# Reviewing substitutions in a minibinder against a PqqD family protein

The target is a PqqD family protein from a Lachnospiraceae bacterium: MKIKSDFILREVAGTYVVVPVGKRADEFNGMVNLNETGAFFWKLAEKGCTREEMINACLDTYNVDQAILERDIDKFIQTLTDNSLFEQV

The starting binder has 92 residues: NSLLEELKFSNPSEVIEKIYEAVEKGDFEKAIEIFKAGIKYLAAFQQFLADLLEALDTKDTKKAKKILEEALEYYEKNKEEIAKKKYKYIYI

Structure prediction before any mutation:
Amino acid sequence: MKIKSDFILREVAGTYVVVPVGKRADEFNGMVNLNETGAFFWKLAEKGCTREEMINACLDTYNVDQAILERDIDKFIQTLTDNSLFEQV
Amino acid sequence: NSLLEELKFSNPSEVIEKIYEAVEKGDFEKAIEIFKAGIKYLAAFQQFLADLLEALDTKDTKKAKKILEEALEYYEKNKEEIAKKKYKYIYI
């Protein structure tokens, strides 16, 4: 999975905001608001990763229950898929 | 002054106006709180948000005021199109 280019992620006071820039702004009308966990997933998917790579990166970074983590990752993937935020193929 | 009172916005431009008032008083902490409270209305101002957040975070009064003034002008010129357009607000 890889997120489409020309999004900017900004953080202020624990709030993460993603907005389209350049030609992405002509195609996407809106914004994304992420919590800290969502921002971590976003930064990985921005570079491109597999679901398993994202799971492993989180397990290496956080002390979390893997079943809970996988549920959260799957929810993240589904939300971005439903909103056409991933690059095709 | 409670967050419940600040969470009641009538329209997208009211969020920008309240942020502007806080910035004029030099109260960047309040400006950020208003931004967070009204964030779903701010999807209509997507082109301004990255620069606005940077200006609020760095406490750049002159830049923040300029961006907010441009956003209000944009809203007034495009009010009918903004009302017709569906803006995605995605929270994750």
């Amino acid at each position: 999975m890889k997120i489409k280019s020309d999004f900017i992620l900004r953080e202020v006071a624990g709030t993460y905001v993603v907005v389209p820039v350049g030609k992405r702004a002509d195609e996407f009308n809106g914004m994304v608001n992420l919590n800290e966990t969502g921002a971590f997933f976003w930064k990985l998917a921005e570079k491109g990763c597999t679901r398993e790579e994202m799971i492993n990166a989180c397990l290496d970074t956080y002390n979390v229950d893997q079943a809970i983590l996988e549920r959260d990752i799957d929810k993240f993937i589904q939300t971005l898929t439903d909103n056409s935020l991933f690059e095709q193929v | 002054n409670s967050l419940l009172e600040e969470l009641k916005f009538s329209n997208p431009s009211e969020v920008i106006e309240k942020i502007y008032e806080a910035v004029e008083k030099g109260d960047f902490e309040k400006a950020i709180e208003i931004f967070k409270a009204g964030i779903k209305y701010l999807a209509a101002f997507q082109q301004f948000l990255a620069d606005l957040l940077e200006a609020l975070d760095t406490k750049d009064t002159k830049k923040a005021k300029k961006i907010l003034e441009e956003a209000l002008e944009y809203y007034e010129k495009n009010k009918e199109e903004i009302a017709k357009k569906k803006y995605k607000y995605i929270y994750i």

The binder's C-terminal strand, residues 88–92, pairs with the target backbone from N29 to N35 and reaches toward target helix residues F76, T79 and N83. Binder helices 3 and 4 cover a neighboring, largely hydrophobic surface formed by target V12, V17, V19, P20 and M31.

All structures and binding effects here are computed predictions, not measurements. Each design is compared with the parent sequence, meaning the best one so far.

## Design 1: Q46F/L49M/Y87S

Binder Q46 hydrogen-bonds to the backbone of target F28 and G30, L49 rests on target V19 and M31, and Y87 lies against target N29.

With these substitutions, the binder is predicted to fall far short of the parent sequence. No reliable pose emerges. Phenylalanine cannot make glutamine's side-chain hydrogen bonds, which may contribute.

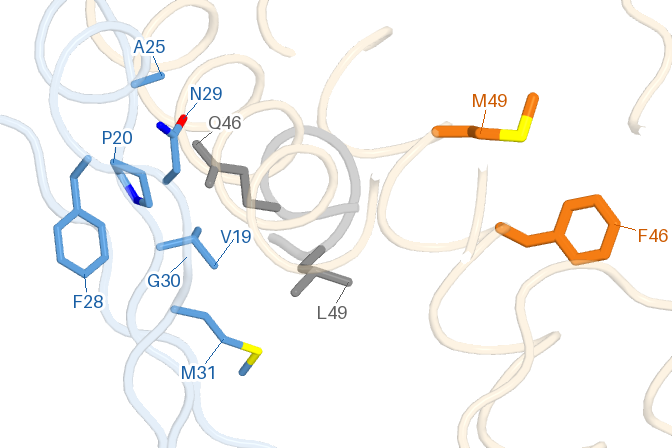
Q46F and L49M on the parent pose near target V19, F28, G30 and M31, with old side chains gray, new ones orange and target residues blue. Only one of the repeated predictions is pictured each time, with dashes for its possible hydrogen bonds; the text goes by what most predictions agree on, which may be fewer bonds.

## Design 2: L42P/D57S/Y91F

Binder L42 grazes target M31, D57 touches target V12, and Y91 leans on target N33.

The predicted call is much worse, with no dependable binding mode. Proline removes a backbone hydrogen-bond donor and could distort helix 3, though its effect is not isolated.

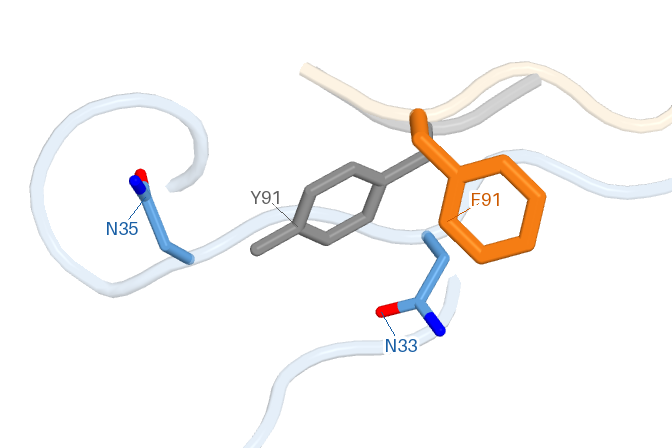
Y91F beside target N33 and N35.

## Design 3: K85D/Y89F/I92M

Binder K85 touches target N29, Y89 lies over target M31 and hydrogen-bonds to N33, and I92 nestles among target V32, L34, F76 and T79.

The modelled interaction is preserved, and the parent sequence stays. D85 makes no lasting contact, F89 keeps the packing without the hydrogen bond, and M92 trades target V32 for L80. The tyrosine hydroxyl seems dispensable, and the terminal pocket appears to accept another hydrophobic shape.

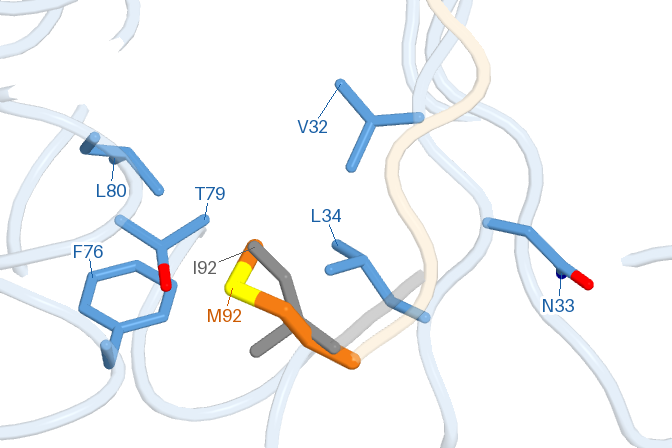
I92M among target V32, L34, F76, T79 and L80.

## Design 4: I32S/L49M/Y87Q

Binder I32 covers target V12, L49 meets target V19 and M31, and Y87 meets target N29.

Predicted binding is far weaker than the parent's, and the binder cannot be placed reliably. Serine removes hydrophobic bulk from helix 3, but L49M and the loss of Y87, both shared with design 1, are also candidates.

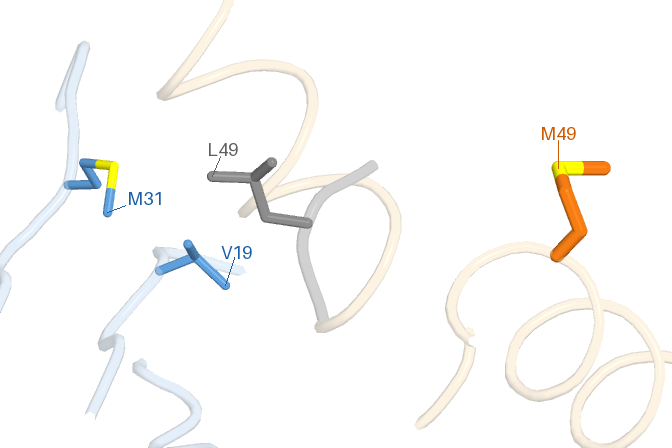
L49M on the parent pose beside target V19 and M31.

## Design 5: I39L/Q46F/L53I/Y91R

Binder I39 contacts target M31 and N33, Q46 bonds to the target's 28–30 loop, L53 covers target V12 and V17, and Y91 touches target N33.

Against the parent sequence, this is probably a much weaker binder. It has no credible pose. A second large loss involving Q46F suggests that an aromatic ring fits this loop poorly, without proving it.

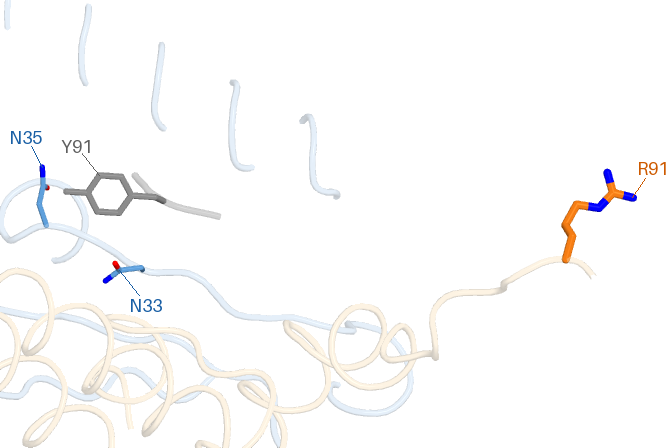
Y91R on the parent pose near target N33 and N35.

## Design 6: K36H/Q46N/Y91L

Binder K36 hydrogen-bonds to the backbone of target A13, Q46 touches target P20 and N29 while bonding to the loop, and Y91 rests on target N33.

This combination is expected to underperform the parent sequence. H36 bonds to target T15 instead, N46 keeps the loop bonds but loses N29, and L91 still meets N33. Binder I32 and F35 slip off target V12 and V17, but that also happens in design 3, so the cause remains unclear.

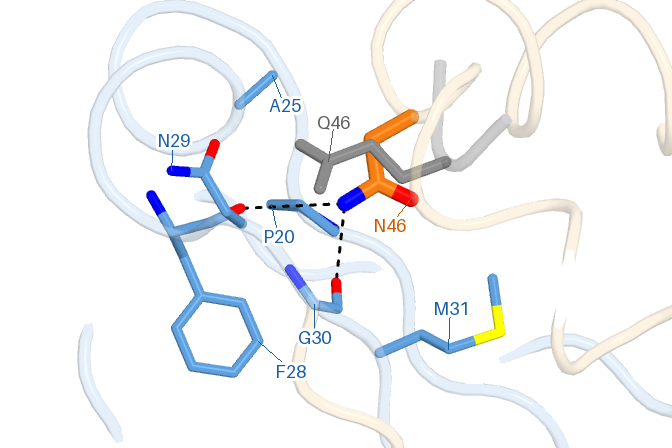
Q46N near target P20, F28, N29 and G30.

## Design 7: E54D/Y89F/Y91R

Binder E54 has no consistent target contact. Y89 packs against target M31 and N33, bonding to the latter, and Y91 also touches N33.

The computed call is better, and this becomes the parent sequence. D54 forms a salt bridge with target R10, F89 retains its packing, and R91 hydrogen-bonds to target N33. The new polar contacts plausibly explain the gain together. Y91R was also in design 5, so it does not force a loss by itself.

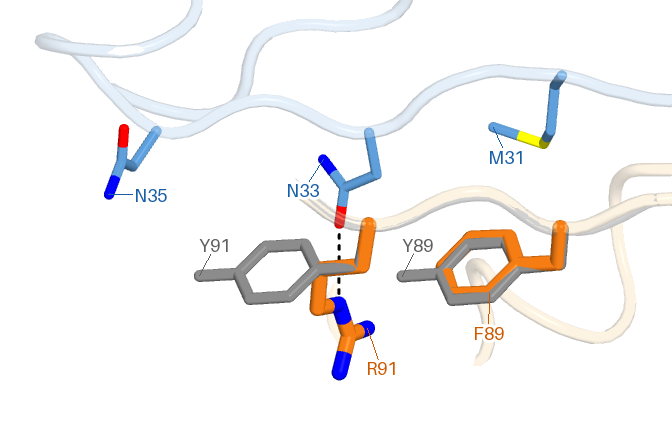
Y89F and Y91R beside target M31, N33 and N35.

## Design 8: A44P/Q46K/L53I

Binder A44 sits in a loop without steady target contact. Q46 touches target P20 and bonds to F28 and G30, while L53 covers target R10, V12 and V17.

The predicted interaction is strengthened, and all three substitutions carry forward. K46 gives up the backbone bonds but extends along target V19, P20, N29 and G30. I53 keeps the same partners, and binder K86 gains a backbone hydrogen bond to target N29. P44 makes no contact but may stiffen the turn between helices.

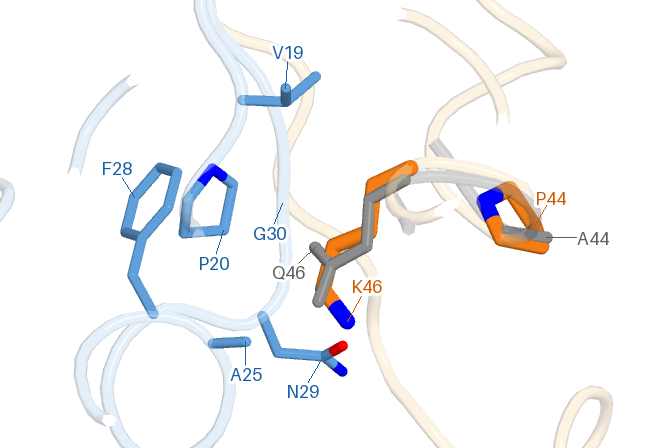
Q46K and A44P near target V19, P20, N29 and G30.

## Design 9: A43V/K63R/I90L

Binder A43 touches target M31, K63 has no regular partner, and I90 sits against target F28, V32 and N83.

Modelled binding is on par with the parent sequence, which is retained. V43 adds target G30, R63 remains unengaged, and L90 reproduces the isoleucine's contacts, probably because it is similar in size and equally nonpolar.

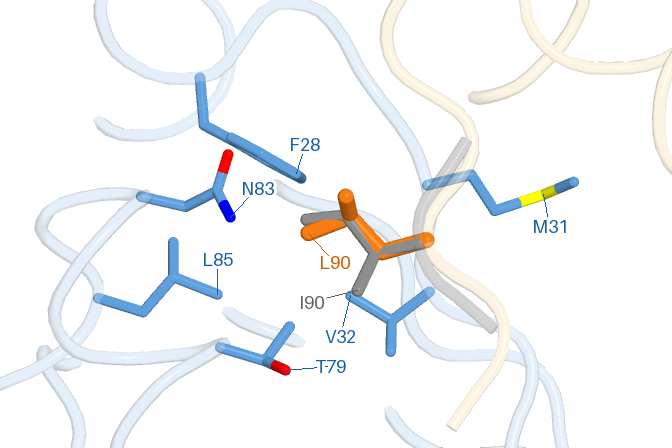
I90L among target F28, V32 and N83.

## Design 10: D54P/F89V/I90K

Binder D54 pairs with target R10, F89 covers target M31 and N33, and I90 occupies the pocket by target F28 and V32.

This is probably a far weaker binder than the parent sequence. P54 loses the salt bridge, V89 loses target N33, and K90 loses F28 and V32 despite keeping its backbone bonds. A charge in a hydrophobic pocket and a proline in a helix could both be costly.

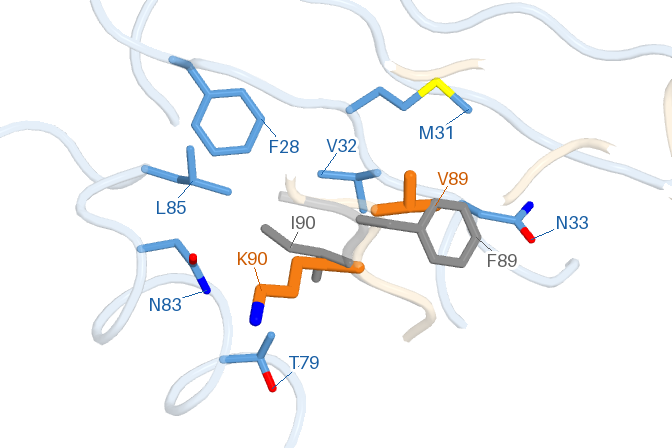
I90K and F89V near target F28, M31, V32 and N33.

## Design 11: L49F/K86Q/R91Y

Binder L49 rests on target V19 and M31, the K86 backbone bonds to target N29, and R91 bonds to target N33.

With these substitutions, the binder is expected to trail the parent sequence badly. No convincing complex forms. Tyrosine was tolerated at 91 in the starting binder, so crowding by F49 is the likelier, though unproven, cause.

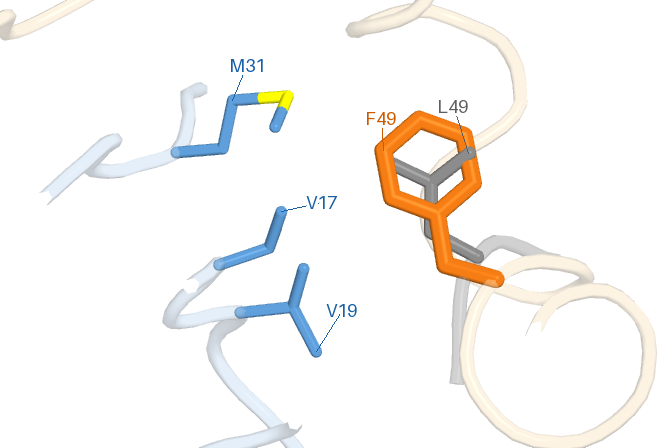
L49F on the parent pose near target V17, V19 and M31.

## Design 12: L49V/K88S/R91N

Binder L49 contacts target V19 and M31, the K88 side chain hydrogen-bonds to target N83, and R91 bonds to target N33.

The predicted call is worse. V49 and N91 keep their partners, while S88 preserves strand pairing and touches target F28 but loses N83. Binder I39 and A43 also leave target M31. Shorter side chains may support this interface less well.

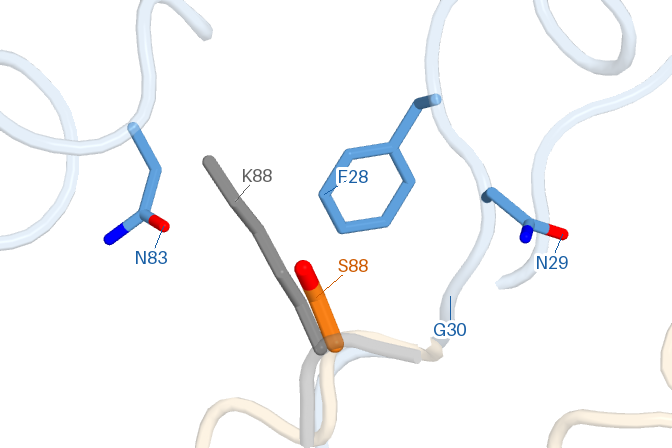
K88S near target F28, N29 and N83.

## Design 13: I39L/L42M/I53W/I90V

Binder I39 meets target M31 and N33, L42 brushes M31, I53 covers target R10, V12 and V17, and I90 meets target F28, V32 and N83.

The modelled interaction is greatly weakened. L39 loses target N33, M42 stays marginal, W53 shifts to V12 and A13, and V90 loses F28 and N83. Tryptophan may be too large to seat the helix, and valine too short to fill its pocket.

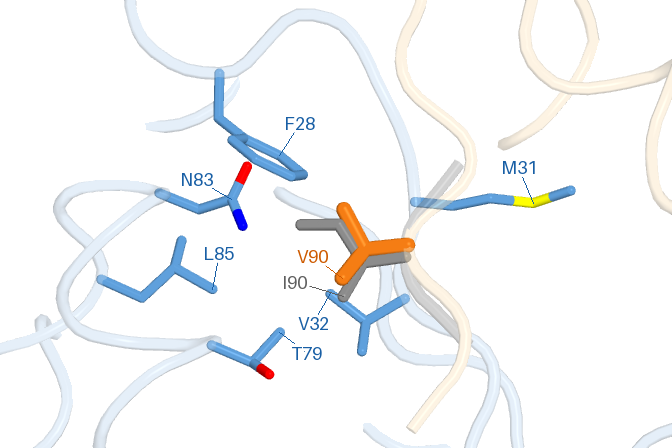
I90V near target F28, V32 and N83.

## Design 14: K30R/I39L/A43V/L49M

Binder K30 has no stable target contact. I39, A43 and L49 all surround target M31, with I39 also touching N33 and L49 touching V19.

Predicted binding is stronger, making this the new parent sequence. L39 adds target V17, V43 adds G30, M49 keeps only M31, and R30 stays unengaged. Binder K46 now touches target M31 and hydrogen-bonds to N29. Repacking around M31 is a plausible reason. I39L and L49M both appeared in much weaker designs, so their value likely depends on the accompanying residues.

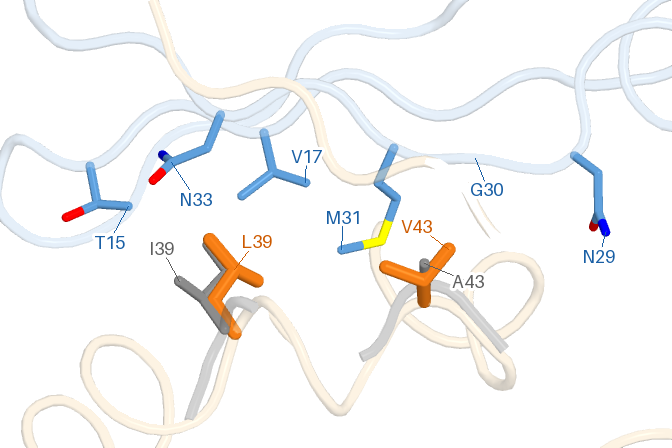
I39L and A43V near target V17, G30, M31 and N33.

## Design 15: K46N/D54N/Y87R/I90L

Binder K46 bonds to target N29, D54 pairs with target R10, Y87 lies on N29, and I90 sits by target F28, V32 and N83.

This is probably an equally good binder, and the parent sequence stands. N46 bonds to the backbone of target G30, N54 disengages, R87 only skims N29, and L90 keeps its contacts. The salt bridge appears nonessential here, although binder F89 regaining target M31 may compensate.

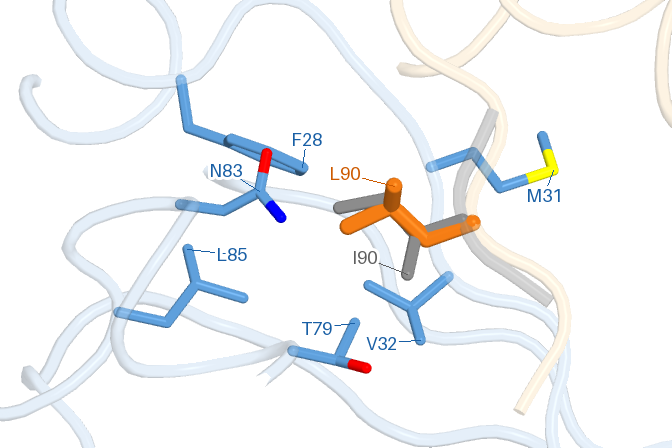
I90L beside target F28, V32 and N83.

## Design 16: Y41W/E73D/I90L

Binder Y41 and E73 lack persistent target contacts, while I90 packs against target F28, V32 and N83.

The variant is predicted to track the parent sequence closely and is not adopted. W41 and D73 remain off the interface, and L90 again keeps every partner. This is the clearest sign that leucine and isoleucine are interchangeable at 90.

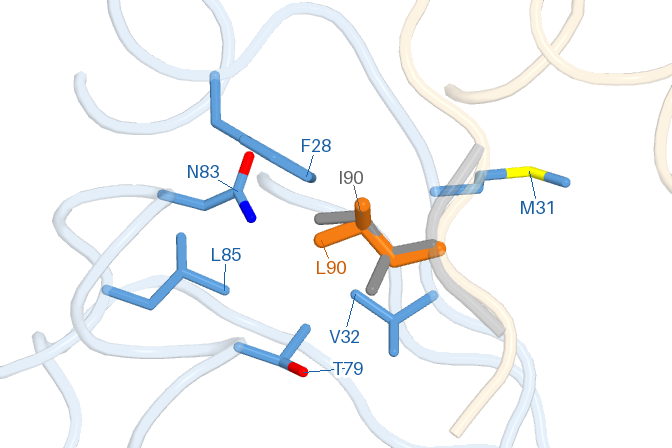
I90L with target F28, V32, T79 and N83.

## Design 17: V43Q/K46G/K86M/I92N

Binder V43 covers target G30 and M31, K46 touches target P20 and M31 and bonds to N29, and the K86 backbone also bonds to N29. I92 fills the pocket of target V32, L34, F76 and T79.

The computed call is much worse, with no trustworthy pose. Polar amides replace hydrophobic side chains at 43 and 92, and glycine removes the side chain at 46. Any of these could contribute.

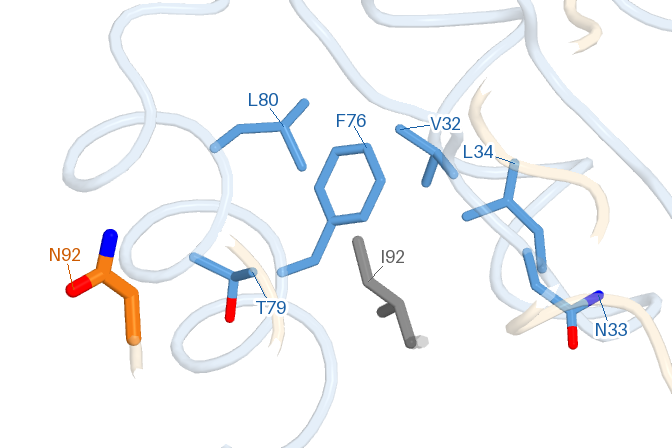
I92N on the parent pose among target V32, L34, F76 and T79.

## What the target favors

Design 14 is the best overall, with a confidently modelled interface and far better predicted binding than the start. It carries K30R/I39L/A43V/A44P/Q46K/L49M/L53I/E54D/Y89F/Y91R.

Its sequence is: NSLLEELKFSNPSEVIEKIYEAVEKGDFERAIEIFKAGLKYLVPFKQFMADLIDALDTKDTKKAKKILEEALEYYEKNKEEIAKKKYKFIRI

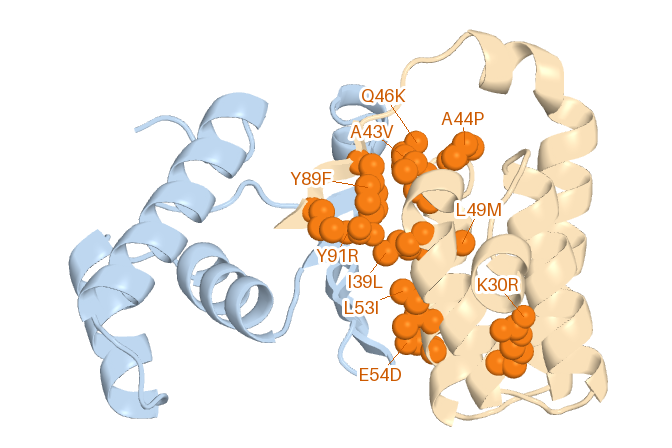
The final complex, with the target pale blue, the binder pale orange and side chains that differ from the start as orange spheres.

The predictions favor a binder strand at 88–92 paired with the target backbone from N29 to N35. Its hydrophobic anchors are isoleucine or leucine at 90, against target F28 and V32, and isoleucine or methionine at 92, against target L34 and F76. Binder K88 reaches target N83, while F89 and R91 engage target N33.

On the helices, the models favor medium-sized nonpolar side chains at binder 39, 43 and 49 around target M31, with binder I32, F35 and I53 covering the target's V12–V17 patch. Lysine at 46 suits the target's N29 loop, though asparagine can be tolerated. Aspartate at 54 pairs with target R10 but seems optional.

The predictions argue against aromatic bulk at binder 46, 49 or 53, proline within the helices, small or charged residues at 90, and polar replacements for hydrophobic anchors. Each of these was tested alongside other substitutions, so the individual warnings remain inferences.